Biochemist: How does a small helical binder grip a surface where oily side chains lie right beside charged ones? That is the problem at this site on the phage tail assembly protein of Acinetobacter baumannii.

The target is: MKLLNIENISVKSDRFIEIAGKKHELKIMSVGEFTQFVKDAREIAASRDPLRELEFAIKVVSSALPDVPVEEIEKLQLPQLQAIVAFVSGQDNDSEEADEAADKEGK

The starting design is: QSLRKRLRKFMRKIMRDFRKELKKNKNPSKEILQKFKDEAAKYLKKEFKKNGLSDDAVWFYVFFLFIFLNLLYFQILQQQ

Here is the predicted structure of the unmutated complex.
């Protein structure tokens, strides 16, 4: 008998964002959530409305942080929201530091 | 070299160029924002196609890059 037990596969992101002194773990999107995200992102981008795109980004961040009320996300300053979006999307400081080191070596 | 590394370099370059463009004008237009979004989307779609990746996969990166451009745009407007 061949058996795949998916319950042993880790579904925790081990990535945390601290808001008001409290740590919140990022939720990993299910396949269905990712698929819907792609569909919604296309529609929102086609609107060519930066405010609608920002509102959608708040919704995406809120979905990634189910423990945080959306009202708390809406209270963030723009640079704070940018840092969270960078972290959620994998464009955070660790990647930037590696790229900066490579740039200095190349130039 | 790797696609991920090239995408990060492109994102840094376009954000740097966009920041410079926004600072040239006290009231930067949404047309400039959209122009940079269109350029970014064109590059990302081309790179994903070259690497045999799906159009759906590219929209993950396109969307977040659009949000970075939007956030910088609004931050510059706030600092006026």
């Amino acid at each position: 008998m061949k058996l795949l037990n998916i319950e042993n596969i880790s579904v925790k992101s081990d990535r945390f964002i601290e808001i008001a002194g409290k740590k919140h773990e990022l939720k990993i999107m299910s396949v269905g959530e990712f698929t819907q995200f792609v569909k919604d992102a296309r529609e929102i981008a086609a609107s060519r409305d930066p405010l609608r795109e920002l509102e959608f980004a708040i919704k995406v961040v809120s979905s990634a942080l189910p423990d945080v009320p959306v009202e708390e996300i809406e209270k963030l300053q723009l640079p704070q929201l940018q840092a969270i979006v960078a972290f959620v999307s994998g464009q955070d400081n660790d990647s930037e530091e590696a790229d900066e080191a490579a740039d200095k070596e190349g130039k | 070299q790797s696609l991920r590394k090239r995408l990060r370099k492109f994102m840094r370059k376009i954000m740097r160029d966009f920041r410079k463009e926004l600072k040239k004008n006290k009231n930067p237009s949404k047309e400039i924002l959209q122009k940079f979004k269109d350029e970014a989307a064109k590059y990302l779609k081309k790179e994903f196609k070259k690497n045999g990746l799906s159009d759906d996969a590219v929209w993950f990166y396109v969307f977040f890059l659009f949000i970075f451009l939007n956030l910088l745009y609004f931050q510059i407007l706030q600092q006026q």

Structural biologist: The binder lays its third helix along the hydrophobic patch, while its second helix meets the target's Arg48, Pro50 and Glu53. All structures here are predicted, and every effect comes from a computed assessment of the interface, with nothing measured.

Biochemist: The first step mutates the binder with p.Leu33Met, p.Phe66His and p.Asn70Leu. What happens?

Structural biologist: Computed binding goes down. Met33 still meets target Pro50, but His66 only grazes target Ala45, where phenylalanine rested. Leu70 gives up a hydrogen bond to target Glu53 and reaches target Leu54, which binder Leu71 and Phe74 no longer touch. No single mutation can be blamed, and the starting design stays.

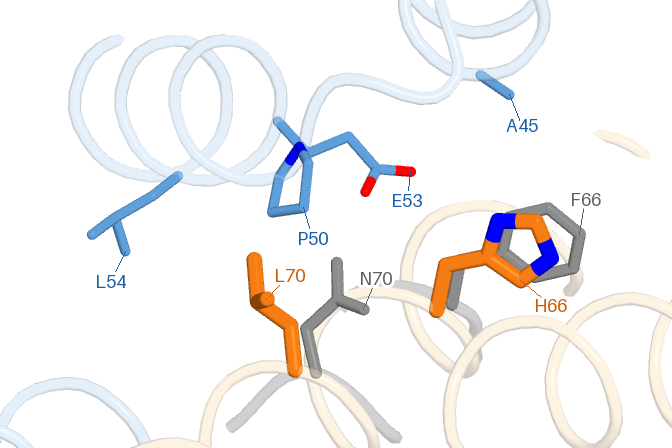
Binder mutations p.Asn70Leu and p.Phe66His near target Ala45, Pro50, Glu53 and Leu54, with old side chains gray, new ones orange and target residues blue. Here and below, any dashes link polar atoms that lie close in one sampled model; some don't hold up in repeat predictions, and the text doesn't count them.

Biochemist: What about p.Asp38Ser, p.Phe64Ala and p.Gln78Ile together?

Structural biologist: They are predicted to destabilize the complex severely, leaving no reliable pose to inspect. In the starting design, Asp38 forms a salt bridge with target Arg48, Phe64 lies against target Phe37, Val85 and Ser89, and Gln78 touches target Leu78. Removing both a charge and a large ring may be too much, though their effects cannot be separated.

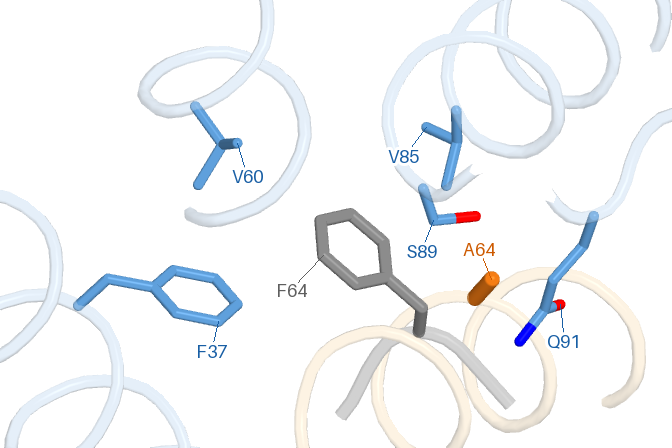
Binder p.Phe64Ala with target Phe37, Val60, Val85, Ser89 and Gln91.

Biochemist: And p.Asn70Asp, in the third helix?

Structural biologist: This is predicted to strengthen binding, and it becomes the best design so far. Both side chains touch target Pro50, but asparagine hydrogen-bonds to target Glu53, whereas aspartate puts a negative charge beside it. That would normally be unfavorable, so these contacts do not explain the gain.

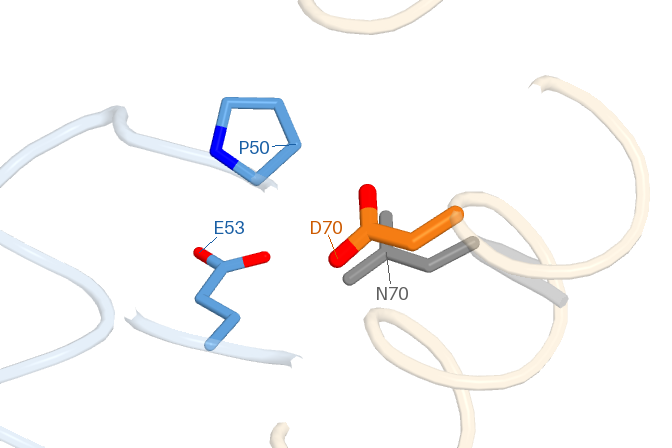
Binder p.Asn70Asp beside target Pro50 and Glu53.

Biochemist: With Asp70 in place, what does p.Gln34Leu do?

Structural biologist: Computed binding goes up, so Leu34 is kept too. Old and new residues in this second-helix position both lie against target Arg48. Arginine has a hydrocarbon stem beneath its charged tip, and leucine may cover that stem better than a polar amide does.

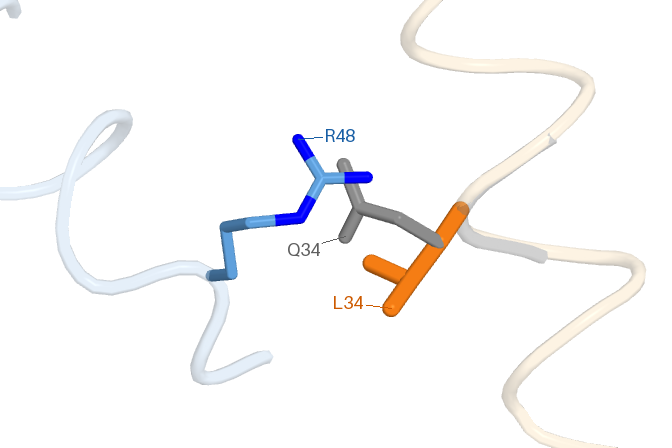
Binder p.Gln34Leu next to target Arg48.

Biochemist: Next come p.Ile67Val, p.Leu71Ile and p.Leu72Lys, all in the third helix.

Structural biologist: The combination is predicted to boost binding, and all three are carried forward. Val67 keeps target Ala57 but lets go of Glu53 and Val85. Ile71 adds target Leu78 to its existing partners, Leu54, Leu81 and Gln82. Position 72 has no consistent partner before or after. Elsewhere, binder Lys37 gains a hydrogen bond to the backbone of target Arg48, and binder Arg8 reaches target Ser95. The helices may settle more snugly, but the credit belongs to the group.

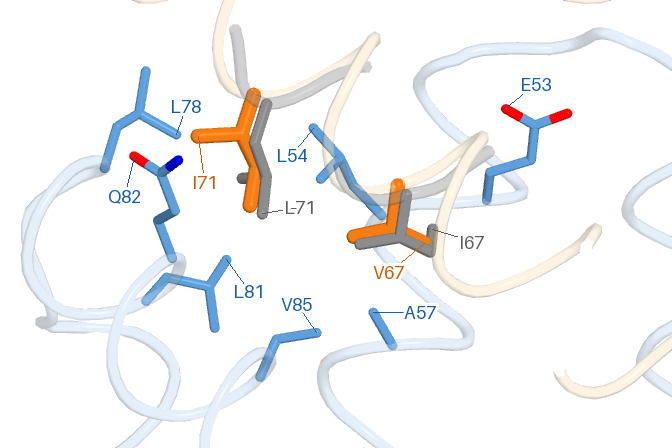
Binder p.Leu71Ile and p.Ile67Val among target Leu54, Ala57, Leu78, Leu81, Gln82 and Val85.

Biochemist: How does that design take p.Leu34Tyr, p.Phe68Val and p.Gln75Asn?

Structural biologist: They are predicted to diminish binding and are dropped. Tyr34 gains hydrogen bonds to the target backbone at Arg48 and Asp49, although binder Lys37 loses its own. Val68 touches only target Gln82, where phenylalanine spanned Val85, Ala86 and Gln91. The shorter Asn75 loses the hydrogen bond to target Gln82. The new bonds apparently do not make up for the losses.

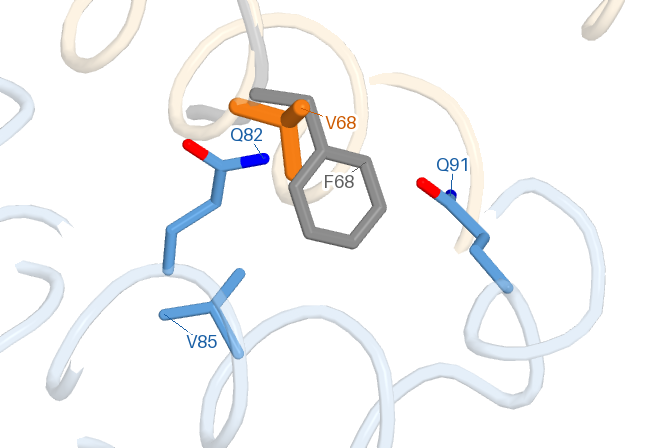
Binder p.Phe68Val near target Gln82, Val85 and Gln91, with the old binder superimposed on the new pose.

Biochemist: What about p.Arg8Lys, in the first helix?

Structural biologist: Computed binding is essentially unchanged, and Arg8 stays. Arginine lies along target Ser95 and Glu96 and forms a salt bridge with Asp99, while lysine merely brushes target Asn93. These outlying contacts seem to contribute little.

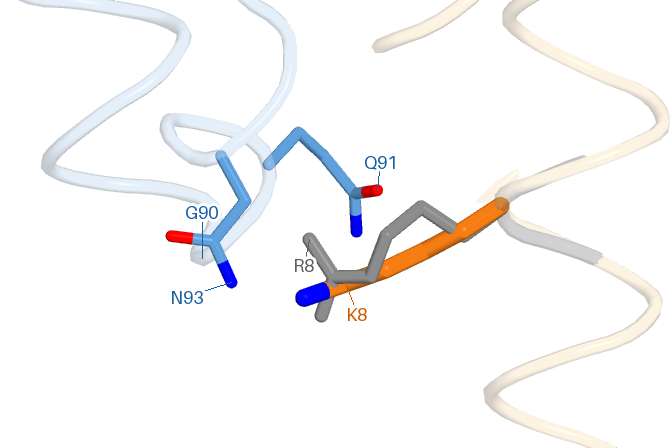
Binder p.Arg8Lys near target Gly90, Gln91 and Asn93, with the old binder superimposed on the new pose.

Biochemist: And p.Lys37Met, in the second helix?

Structural biologist: That is predicted to weaken binding drastically, and the binder can no longer be placed with confidence. Lys37 rests against target Arg48, hydrogen-bonds to its backbone and forms a salt bridge with target Glu53. Methionine has a similar reach but can make neither polar interaction, which suggests that the charged tip is what matters.

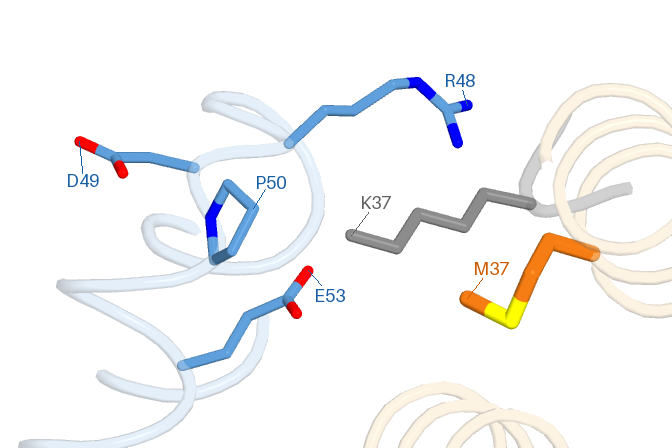
Binder p.Lys37Met with target Arg48, Asp49, Pro50 and Glu53.

Biochemist: What does p.Phe68Val do by itself?

Structural biologist: Computed binding falls sharply. Valine again abandons target Val85, Ala86 and Gln91 for Gln82, and binder Asp70 loses touch with target Leu54. Binder Val67 picks up target Val85, apparently without compensating. This stretch seems to need the breadth of a ring. The mutation could account for the decline in its earlier combination, although that decline was smaller.

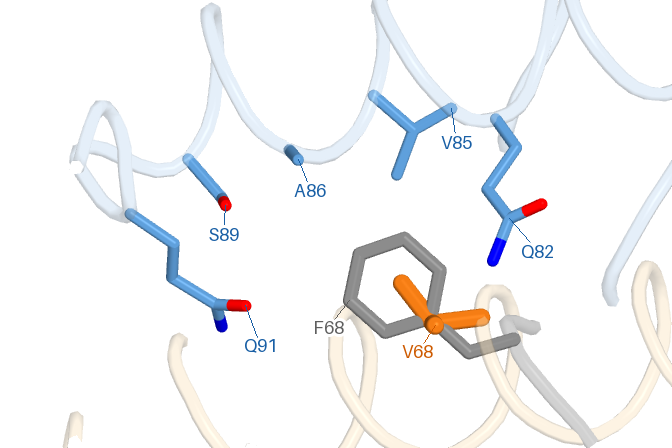
Binder p.Phe68Val with target Gln82, Val85, Ala86, Ser89 and Gln91.

Biochemist: How about its neighbor, with p.Val67Leu?

Structural biologist: The mutation is predicted to destabilize the complex greatly. Leucine touches more of the target, adding Leu54 and Val85 to Ala57. However, binder Lys37 loses its backbone hydrogen bond, Arg8 its salt bridge, and Phe60 its contact with target Ser89. Isoleucine, which served here earlier, weighs the same as leucine, so shape may be the issue: leucine branches farther from the backbone and could nudge the helix out of position.

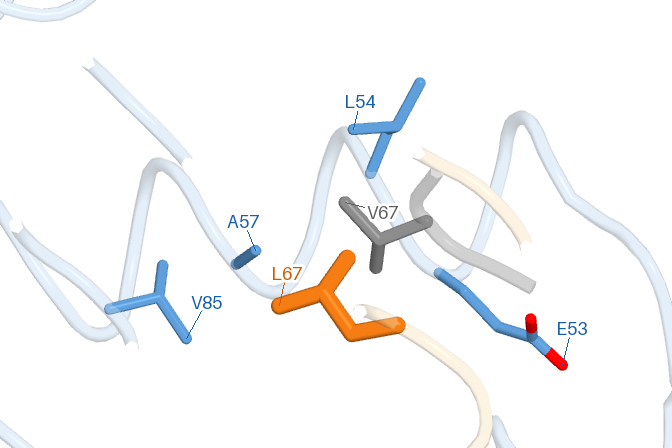
Binder p.Val67Leu among target Glu53, Leu54, Ala57 and Val85.

Biochemist: And p.Leu33Met, this time alone?

Structural biologist: It is predicted to leave binding about where it was, so Leu33 remains. Either hydrophobic side chain lies against target Pro50. Binder Lys30 loses that proline and Arg8 loses target Ser95 and Asp99 at no evident cost, again suggesting that those contacts are secondary.

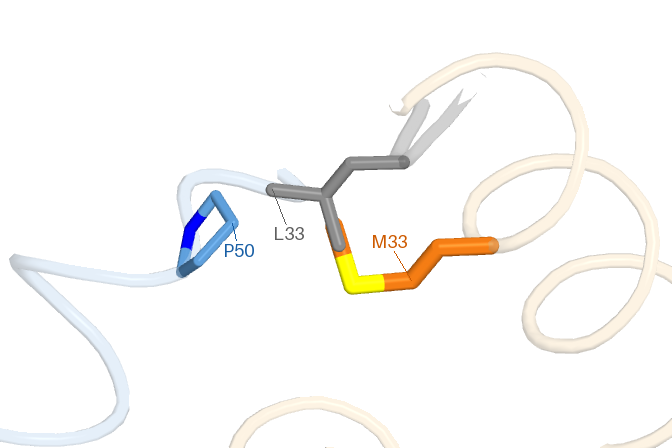
Binder p.Leu33Met beside target Pro50.

Biochemist: What follows from p.Phe66Ser?

Structural biologist: Computed binding goes down. In the best design so far, the ring covers target Ala45, Arg48 and Glu53. Serine replaces that with a hydrogen bond to Glu53, and the bond to the backbone of target Arg48 passes from binder Lys37 to Lys30. A small polar group seems a poor substitute for the ring, which may also help position Lys37.

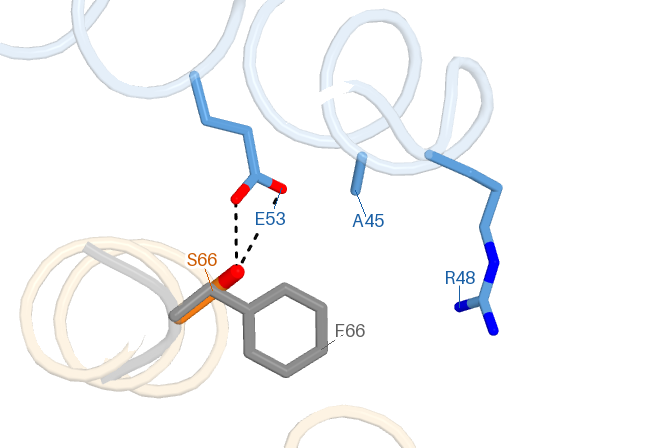
Binder p.Phe66Ser with target Ala45, Arg48 and Glu53.

Biochemist: What about p.Asp56Pro, near the beginning of the third helix?

Structural biologist: The predicted stability of the complex hardly moves, and Asp56 is retained. It formed a salt bridge with target Arg42 in the starting design, but by now it only skims that residue and Val38. Proline skims target Val38 alone. There is probably little to lose, and helices often tolerate proline in their first turn.

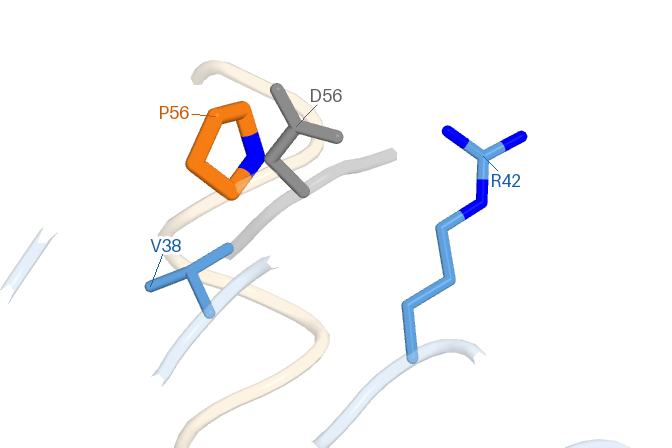
Binder p.Asp56Pro near target Val38 and Arg42.

Biochemist: And p.Phe64Thr?

Structural biologist: It is predicted to diminish binding. Phenylalanine sits among target Phe37, Val60, Val85 and Ser89, whereas threonine makes only glancing contact with Val85, Ser89 and Gln91. Binder Arg8, Val67 and Phe68 pick up contacts, but the hydrophobic hollow is probably left underfilled. That also fits the earlier step containing alanine here.

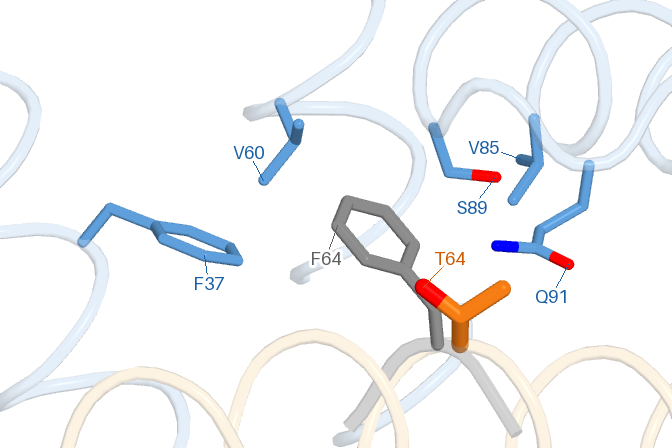
Binder p.Phe64Thr with target Phe37, Val60, Val85, Ser89 and Gln91.

Biochemist: What if p.Asp70Asn restores the original residue there?

Structural biologist: Computed binding drops steeply. Asparagine keeps target Pro50 and Leu54 and regains the hydrogen bond to Glu53, but binder Lys37 loses its hold on target Arg48. Aspartate might help orient that lysine, though its first advantage appeared before Lys37 made this contact. The mechanism is uncertain, but the preference holds in both backgrounds.

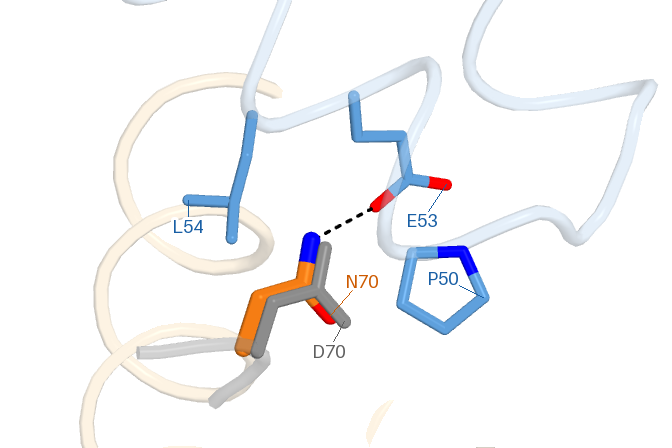
Binder p.Asp70Asn beside target Pro50, Glu53 and Leu54.

Biochemist: How do p.Leu33Tyr, p.Ile71Val and p.Lys72Ile fare?

Structural biologist: Together they are predicted to weaken binding. Tyr33 still meets target Pro50, and position 72 still has no regular partner. Val71 keeps target Leu78 and Gln82 but loses Leu54 and Leu81, and binder Lys37 again loses its backbone hydrogen bond. Trimming position 71 is a plausible cause, but this step does not isolate it.

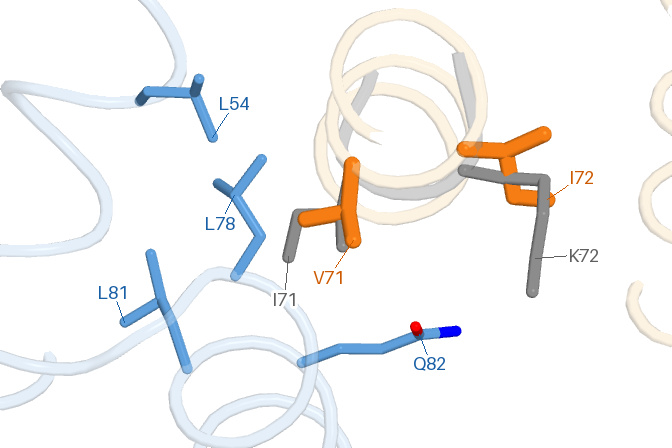
Binder p.Ile71Val and p.Lys72Ile with target Leu54, Leu78, Leu81 and Gln82.

Biochemist: Which design comes out best overall?

Structural biologist: The one carrying p.Gln34Leu, p.Ile67Val, p.Asn70Asp, p.Leu71Ile and p.Leu72Lys. It is predicted to bind far more strongly than the starting design, with a confidently modelled interface.

Its sequence is: QSLRKRLRKFMRKIMRDFRKELKKNKNPSKEILLKFKDEAAKYLKKEFKKNGLSDDAVWFYVFFLFVFLDIKYFQILQQQ

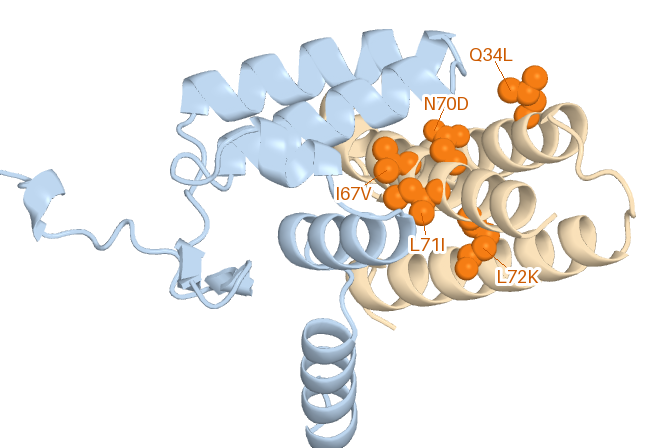
The whole final complex, with the target pale blue, the binder pale orange and side chains that differ from the start shown as orange spheres.

Biochemist: So what does this target want from a binder?

Structural biologist: The predictions favor an aromatic third helix, with Phe64 against target Phe37 and Val85, Phe68 across target Val85, Ala86 and Gln91, and Phe66 over target Ala45 and Arg48. Binder Trp59, Phe60, Phe63 and Phe74 extend that surface, though they are untested. Compact Val67 facing target Ala57 and Ile71 among the target's leucines also suit it, with the caveat that they arrived together.

At the charged edge, the predictions favor Lys37 linking target Glu53 to the Arg48 backbone, Leu34 against that arginine, and Asp70 despite the neighboring acid. Binder positions 8, 33 and 56 tolerate the substitutions tried singly. The changes to avoid are shrinking the rings at 64, 66 or 68, placing leucine at 67, and removing the charge at 37 or 70, even where the replacement offers a new contact or hydrogen bond.